User: The target is a PqqD family protein from Streptomyces, possibly a single domain of it.

Its sequence is: MPAEVHGRAVPRHGLEVRIRSSEGAILLARYDQAYELPEVAAFIWRRIDGTDRVEDIARAVAERYGIDAGTALTDTAEMLAWLLDEELIRLGD

The starting binder is a nanobody: QLQLVESGGGLVQAGGSMRLSCAASRNLGNGSMGWHRQAPGKQRELVAKIRGGMKNYADSVKGRFTISRDNTKNTVYLQMNSLKVEDTAVYYCAAKESETGETYWGQGTQVTVSS

What is the site like?

Reply: It combines an exposed strand, target Gln33 to Leu37, with a helix carrying Met79, Trp82 and the acidic Glu78, Asp85 and Glu86. The binder's CDR2 pairs with that strand, backbone to backbone. Numbering is sequential along each chain, not an antibody scheme. All structures and effects here come from comparing computed models, not from measurements.

User: In the binder, is asparagine 30 to arginine with tyrosine 57 to arginine a neutral step?

Reply: No, it is predicted to be detrimental. Originally, binder Asn30 hydrogen-bonds to target Glu78, while binder Tyr57 pairs with target Ala34 and rests against Glu36. The variant cannot be placed reliably, so the cause is unclear. The starting design remains the reference, the best so far, on which each step builds.

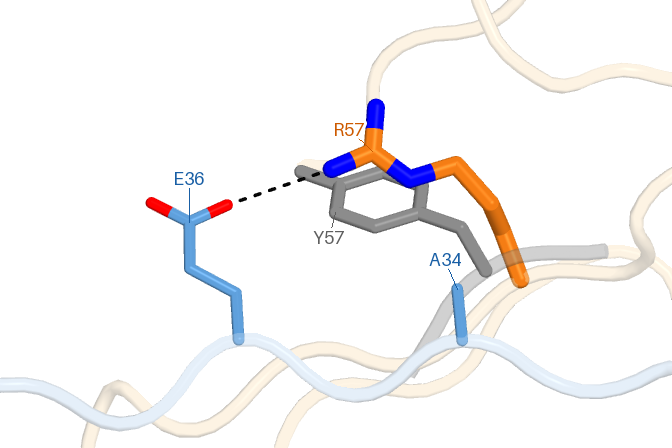
Binder tyrosine 57 (gray) to arginine (orange), with target Ala34 and Glu36 in blue. Only one of the repeated predictions is pictured each time, with dashes for its possible hydrogen bonds; some don't hold up in repeat predictions, and the text doesn't count them.

User: How does methionine 54 to tryptophan with lysine 55 to tryptophan compare with the reference?

Reply: Its predicted affinity falls far short. Binder Met54 only grazes target Glu36, Pro38 and Trp82, and binder Lys55 shares a backbone hydrogen bond with target Glu36. No dependable complex emerges; two bulky rings may crowd the paired strands.

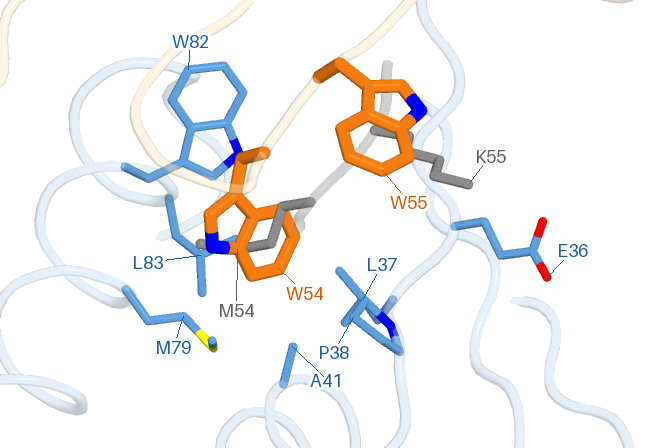
Binder methionine 54 and lysine 55, each to tryptophan, with target Glu36, Leu37 and Trp82.

User: Would methionine 54 to tyrosine with asparagine 56 to lysine lose grip on the target?

Reply: Yes, its modelled grip loosens greatly. Binder Asn56 normally hydrogen-bonds to target Gln33 and lies against Tyr35, while binder Met54 makes only light contact. The variant's position is uncertain, and neither mutation can be singled out.

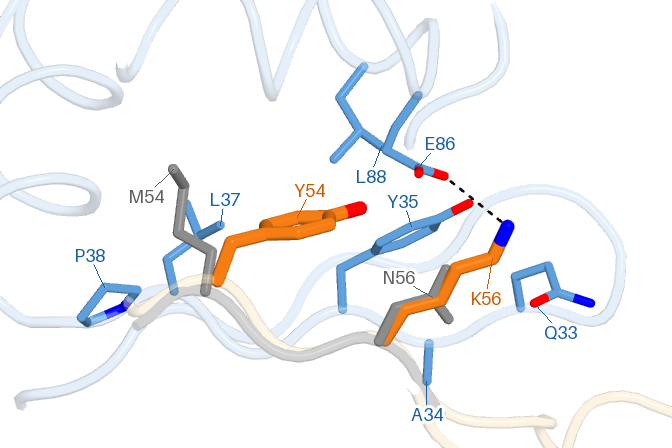
Binder methionine 54 to tyrosine and asparagine 56 to lysine, with target Gln33, Tyr35 and Leu37.

User: In which direction do arginine 51 to lysine, methionine 54 to isoleucine and asparagine 56 to valine push binding?

Reply: Upward, in the prediction, and this becomes the reference. Binder Lys51 keeps arginine's contact with target Trp82 and its salt bridge to Asp85. Binder Ile54 settles against target Leu37 and Met79, where methionine merely skimmed the surface. Binder Val56 gives up a hydrogen bond but lies against target Gln33 and Tyr35. Isoleucine and valine are hydrophobic and favor strands, which plausibly helps, though the three mutations share the credit.

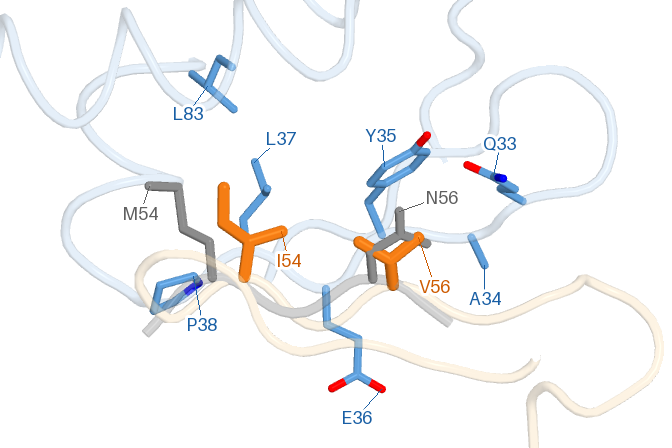
Binder methionine 54 to isoleucine and asparagine 56 to valine, with target Gln33, Tyr35 and Leu37.

User: What's the verdict on glycine 53 to lysine, lysine 55 to tyrosine and glutamate 99 to valine?

Reply: Unfavorable: much weaker predicted binding. Binder Gly53 brushes target Glu36 and Pro38, binder Lys55 pairs with the strand, and binder Glu99 hardly reaches target Met1. The loop may need glycine's flexibility, but without a trustworthy arrangement that is a guess.

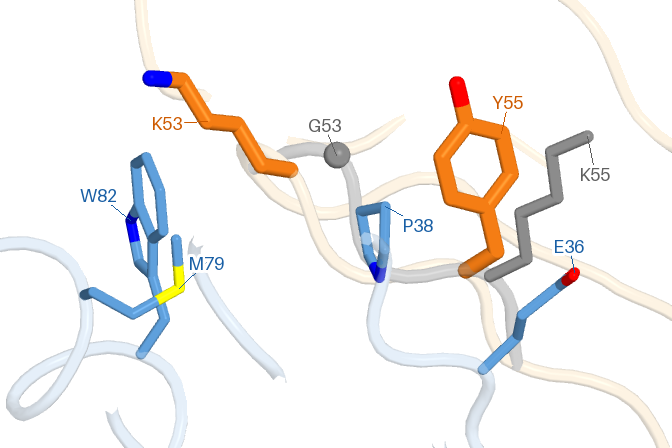
Binder lysine 55 to tyrosine and glycine 53 to lysine, with target Glu36 and Pro38.

User: Is lysine 55 to arginine with lysine 96 to glutamate neutral for binding?

Reply: Yes, about neutral as computed, so neither is kept. Binder Arg55 retains both the positive charge and the backbone bond to target Glu36. Binder position 96 has no lasting target contact with either charge.

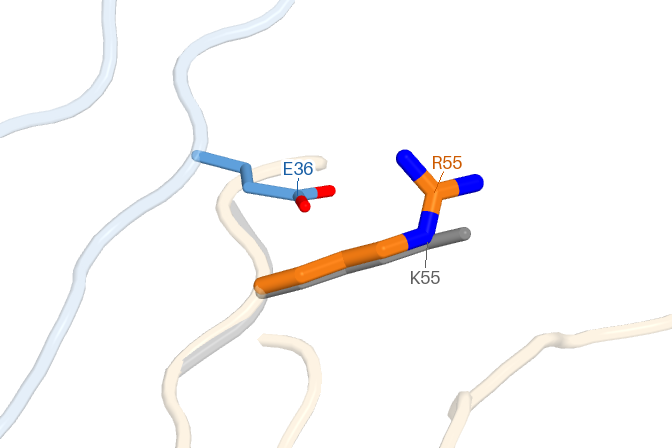
Binder lysine 55 to arginine, with target Glu36.

User: How does glycine 52 to isoleucine with valine 56 to asparagine compare in affinity?

Reply: It is predicted to fall short of the reference. Binder Gly52 scarcely meets target Met79 and Trp82, whereas isoleucine rests on that methionine. Binder Asn56 stays against target Tyr35 and adds hydrogen bonds to Gln33 and the Ala34 backbone. Those bonds may not repay the cost of taking a polar group out of water, though the isoleucine could also be responsible.

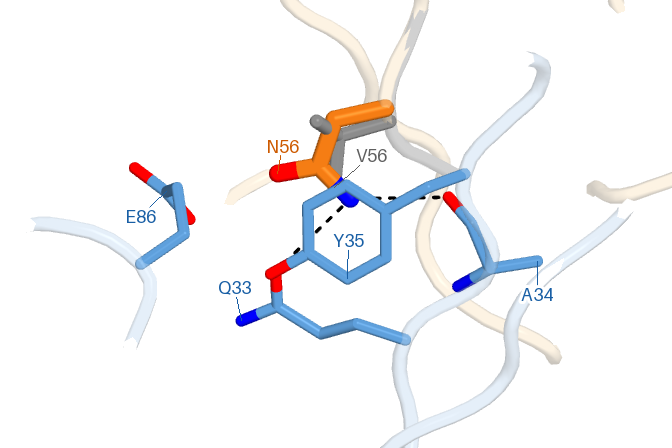
Binder valine 56 to asparagine, with target Gln33, Ala34 and Tyr35.

User: Would glycine 52 to tyrosine with glycine 53 to phenylalanine loosen the grip?

Reply: No, the expected grip stays about the same, and the reference stands. Binder Tyr52 gains contact with target Glu78 and Met79, while binder Phe53, like glycine, only brushes target Glu36 and Pro38. A gain and a cost may cancel, or both mutations may matter little.

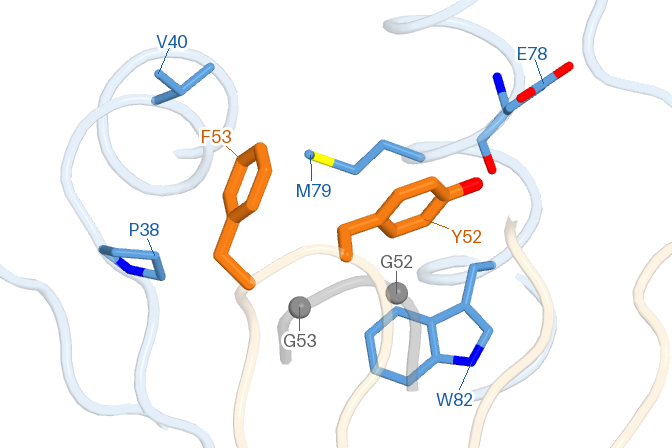
Binder glycine 52 to tyrosine and glycine 53 to phenylalanine, with target Pro38, Glu78 and Met79.

User: Which way do glycine 52 to asparagine and lysine 55 to leucine push binding?

Reply: Sharply downward in the prediction, with no well-defined complex. In the reference, binder Gly52 sits lightly by the helix and binder Lys55 bonds to target Glu36 through its backbone. Leucine could make that bond too, so the contacts do not explain the loss.

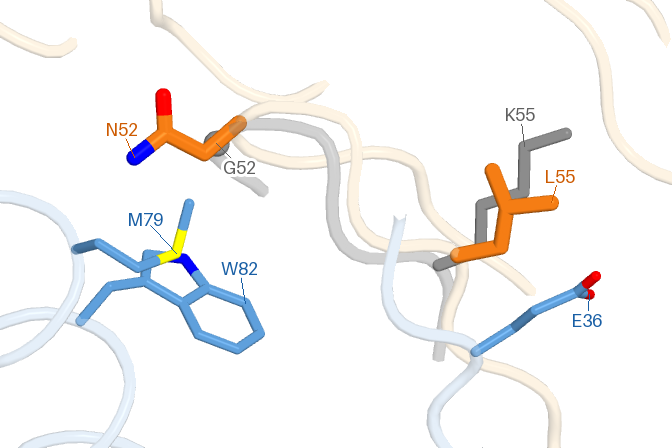
Binder lysine 55 to leucine and glycine 52 to asparagine, with target Glu36, Met79 and Trp82.

User: What's the verdict on isoleucine 54 to histidine with tyrosine 57 to valine?

Reply: Unfavorable: computed binding is far weaker, and the placement is doubtful. Binder Ile54 normally covers target Leu37 and Met79, a greasy patch that may suit polar histidine poorly. Replacing binder Tyr57, which pairs with target Ala34, could also contribute.

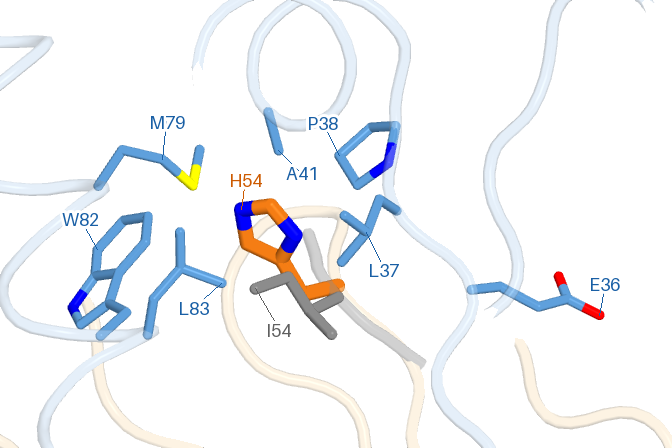
Binder isoleucine 54 to histidine, overlaid on the reference's pose, with target Leu37, Met79 and Trp82.

User: Is it neutral to combine asparagine 30 to aspartate, lysine 51 to valine and isoleucine 54 to asparagine?

Reply: No, it is predicted to be highly detrimental. In the reference, binder Asn30 hydrogen-bonds to target Glu78, binder Lys51 forms a salt bridge with target Asp85, and both touch target Trp82. The new geometry is unresolved, but a more negative binder probably suits this acidic helix badly, as asparagine would the hydrophobic patch under binder Ile54.

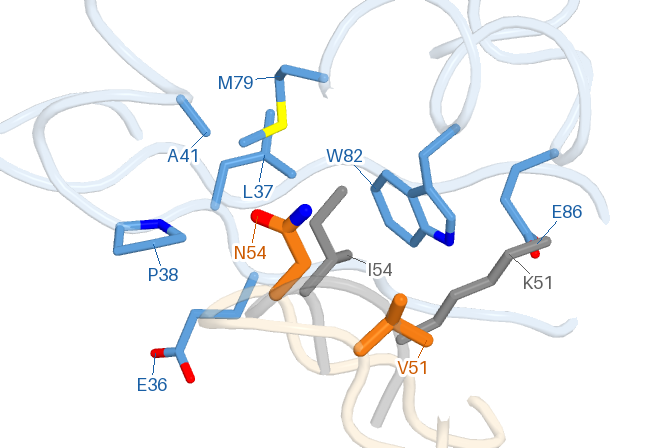
Binder isoleucine 54 to asparagine and lysine 51 to valine, with target Leu37, Met79 and Trp82.

User: How does tyrosine 57 to lysine with glutamate 99 to methionine compare?

Reply: Its modelled affinity falls short of the reference. Binder Lys57 keeps the backbone bond to target Ala34, and binder Met99 loses a faint contact with target Met1. Although binder Lys55 now leans on target Glu36, binder Lys62 loses its salt bridge to that residue and its contact with target Ala34, ending up near target Arg20. That suggests charge repulsion, and perhaps a role for the tyrosine in positioning its neighbors.

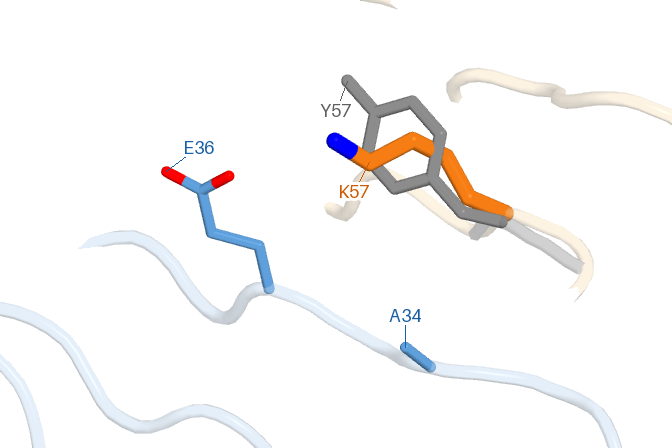
Binder tyrosine 57 to lysine, with target Ala34 and Glu36.

User: Would asparagine 30 to valine, valine 56 to threonine and glutamate 99 to aspartate cost any grip?

Reply: Yes, the predicted grip loosens greatly, leaving no clear binding mode. Valine cannot reproduce binder Asn30's side-chain hydrogen bonding near target Glu78, and threonine adds a hydroxyl where binder Val56 meets target Gln33 and Tyr35. Either may hurt, and shortening the lightly engaged binder Glu99 cannot be excluded.

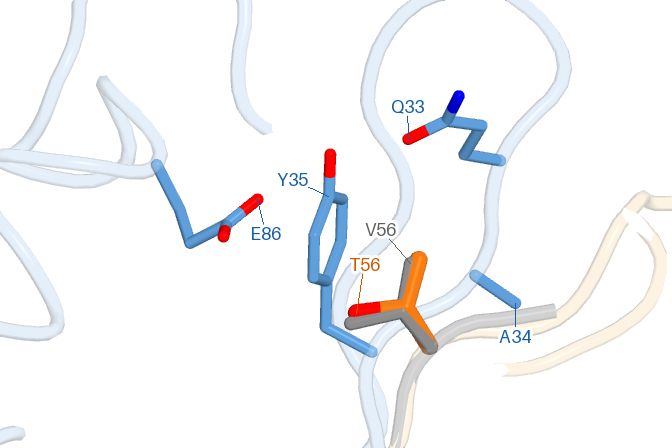
Binder valine 56 to threonine, with target Gln33 and Tyr35.

User: In which direction do glycine 52 to tyrosine and threonine 103 to aspartate push binding?

Reply: Strongly upward, as computed, making this the new reference. Where glycine offered little, binder Tyr52 spreads across target Glu78, Met79 and Trp82, although binder Lys62 loses its salt bridge to target Glu36. Binder position 103 makes no stable target contact before or after. The broad ring is a plausible explanation, but it brought no net gain alongside binder Phe53, so an indirect contribution from the aspartate remains possible.

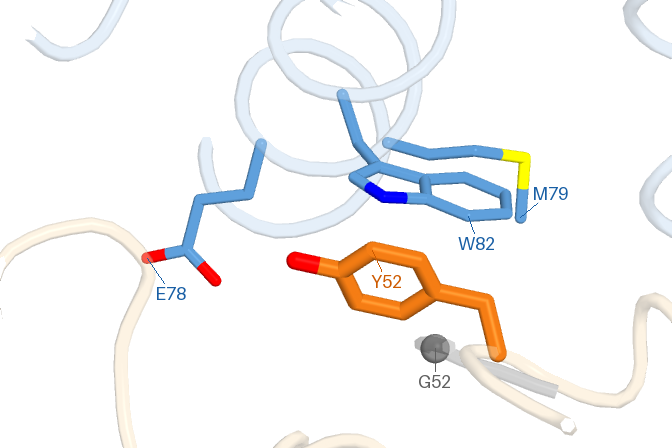
Binder glycine 52 to tyrosine, with target Glu78, Met79 and Trp82.

User: What's the verdict on tyrosine 52 to valine with tyrosine 57 to glutamine?

Reply: Unfavorable: much weaker binding is expected. Binder Val52 reaches target Met79 but no longer Glu78 or Trp82. Binder Gln57 keeps its backbone bond, yet binder Ile54 loses target Tyr35 and binder Lys62 loses target Ala34. Removing both rings appears to thin the packing on helix and strand alike.

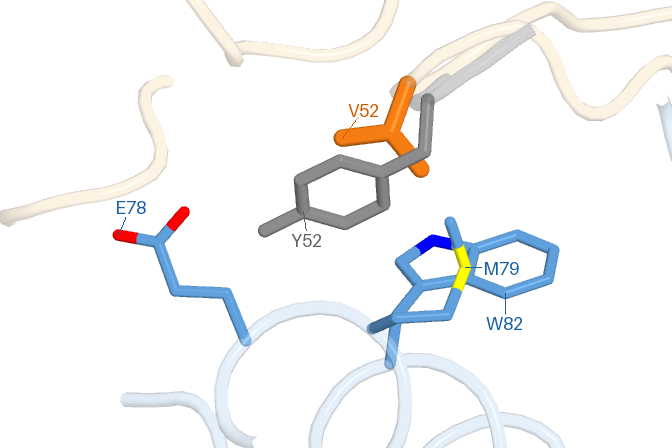
Binder tyrosine 52 to valine, with target Glu78, Met79 and Trp82.

User: Is lysine 49 to isoleucine with valine 56 to aspartate a neutral step?

Reply: No, it is severely detrimental in the prediction, and no convincing complex forms. Isoleucine cannot replace binder Lys49's salt bridge to target Glu86. Aspartate puts a charge where binder Val56 nestles among target Gln33, Tyr35 and Trp82, probably a costly place to bury one.

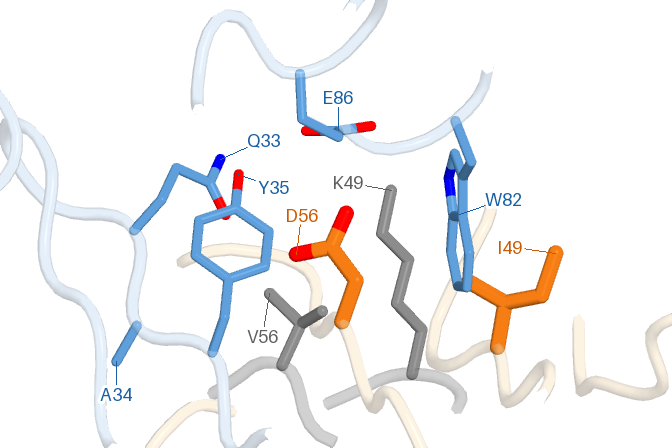
Binder valine 56 to aspartate and lysine 49 to isoleucine, with target Tyr35, Trp82 and Glu86.

User: How does tyrosine 52 to valine with valine 56 to lysine compare with the reference?

Reply: It falls far short in predicted affinity. Binder Lys56 still touches target Gln33 and Tyr35 and adds a salt bridge to Glu86, while binder Asn30 regains its hydrogen bond to target Glu78. However, binder Val52 holds only target Met79, both mutated positions lose target Trp82, and binder Ile54 loses target Tyr35. The polar gains apparently cannot offset the lost packing.

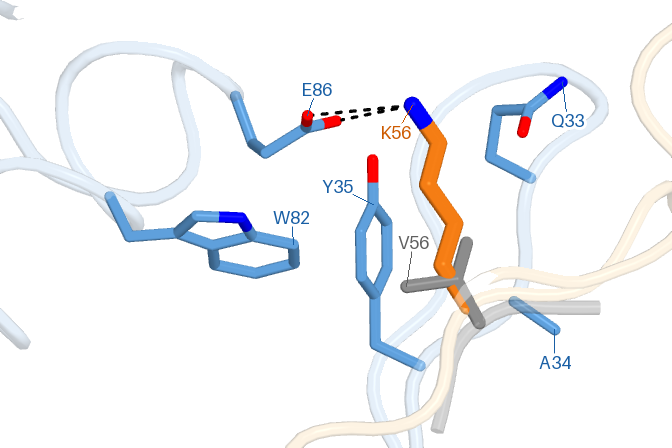
Binder valine 56 to lysine, with target Tyr35, Trp82 and Glu86.

User: Which design is best overall?

Reply: The one carrying arginine 51 to lysine, glycine 52 to tyrosine, methionine 54 to isoleucine, asparagine 56 to valine and threonine 103 to aspartate. It is predicted to bind far better than the start, with a confidently modelled interface.

Its sequence is: QLQLVESGGGLVQAGGSMRLSCAASRNLGNGSMGWHRQAPGKQRELVAKIKYGIKVYADSVKGRFTISRDNTKNTVYLQMNSLKVEDTAVYYCAAKESETGEDYWGQGTQVTVSS

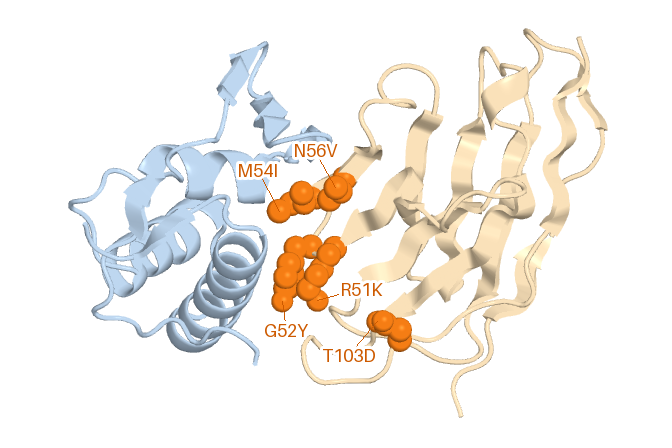
The final complex, with the target pale blue, the binder pale orange and side chains changed from the start as orange spheres.

User: What does this target want from a binder?

Reply: The predictions favor backbone pairing from binder positions 55, 57 and 59 to target Glu36, Ala34 and Asp32, supported by hydrophobic packing. They favor a broad aromatic at binder 52 over target Glu78, Met79 and Trp82, and branched nonpolar side chains at binder 54 and 56 around target Tyr35 and Trp82. Positive residues face the acidic helix: binder Lys49 pairs with target Glu86, and binder Lys51 lies on target Trp82.

In the binder, they argue against polar or bulky aromatic residues at 54, polar or charged ones at 56, large uncharged ones at 55, and replacing either Tyr52 or Tyr57. Because every step combines mutations, these preferences for single positions remain inferences.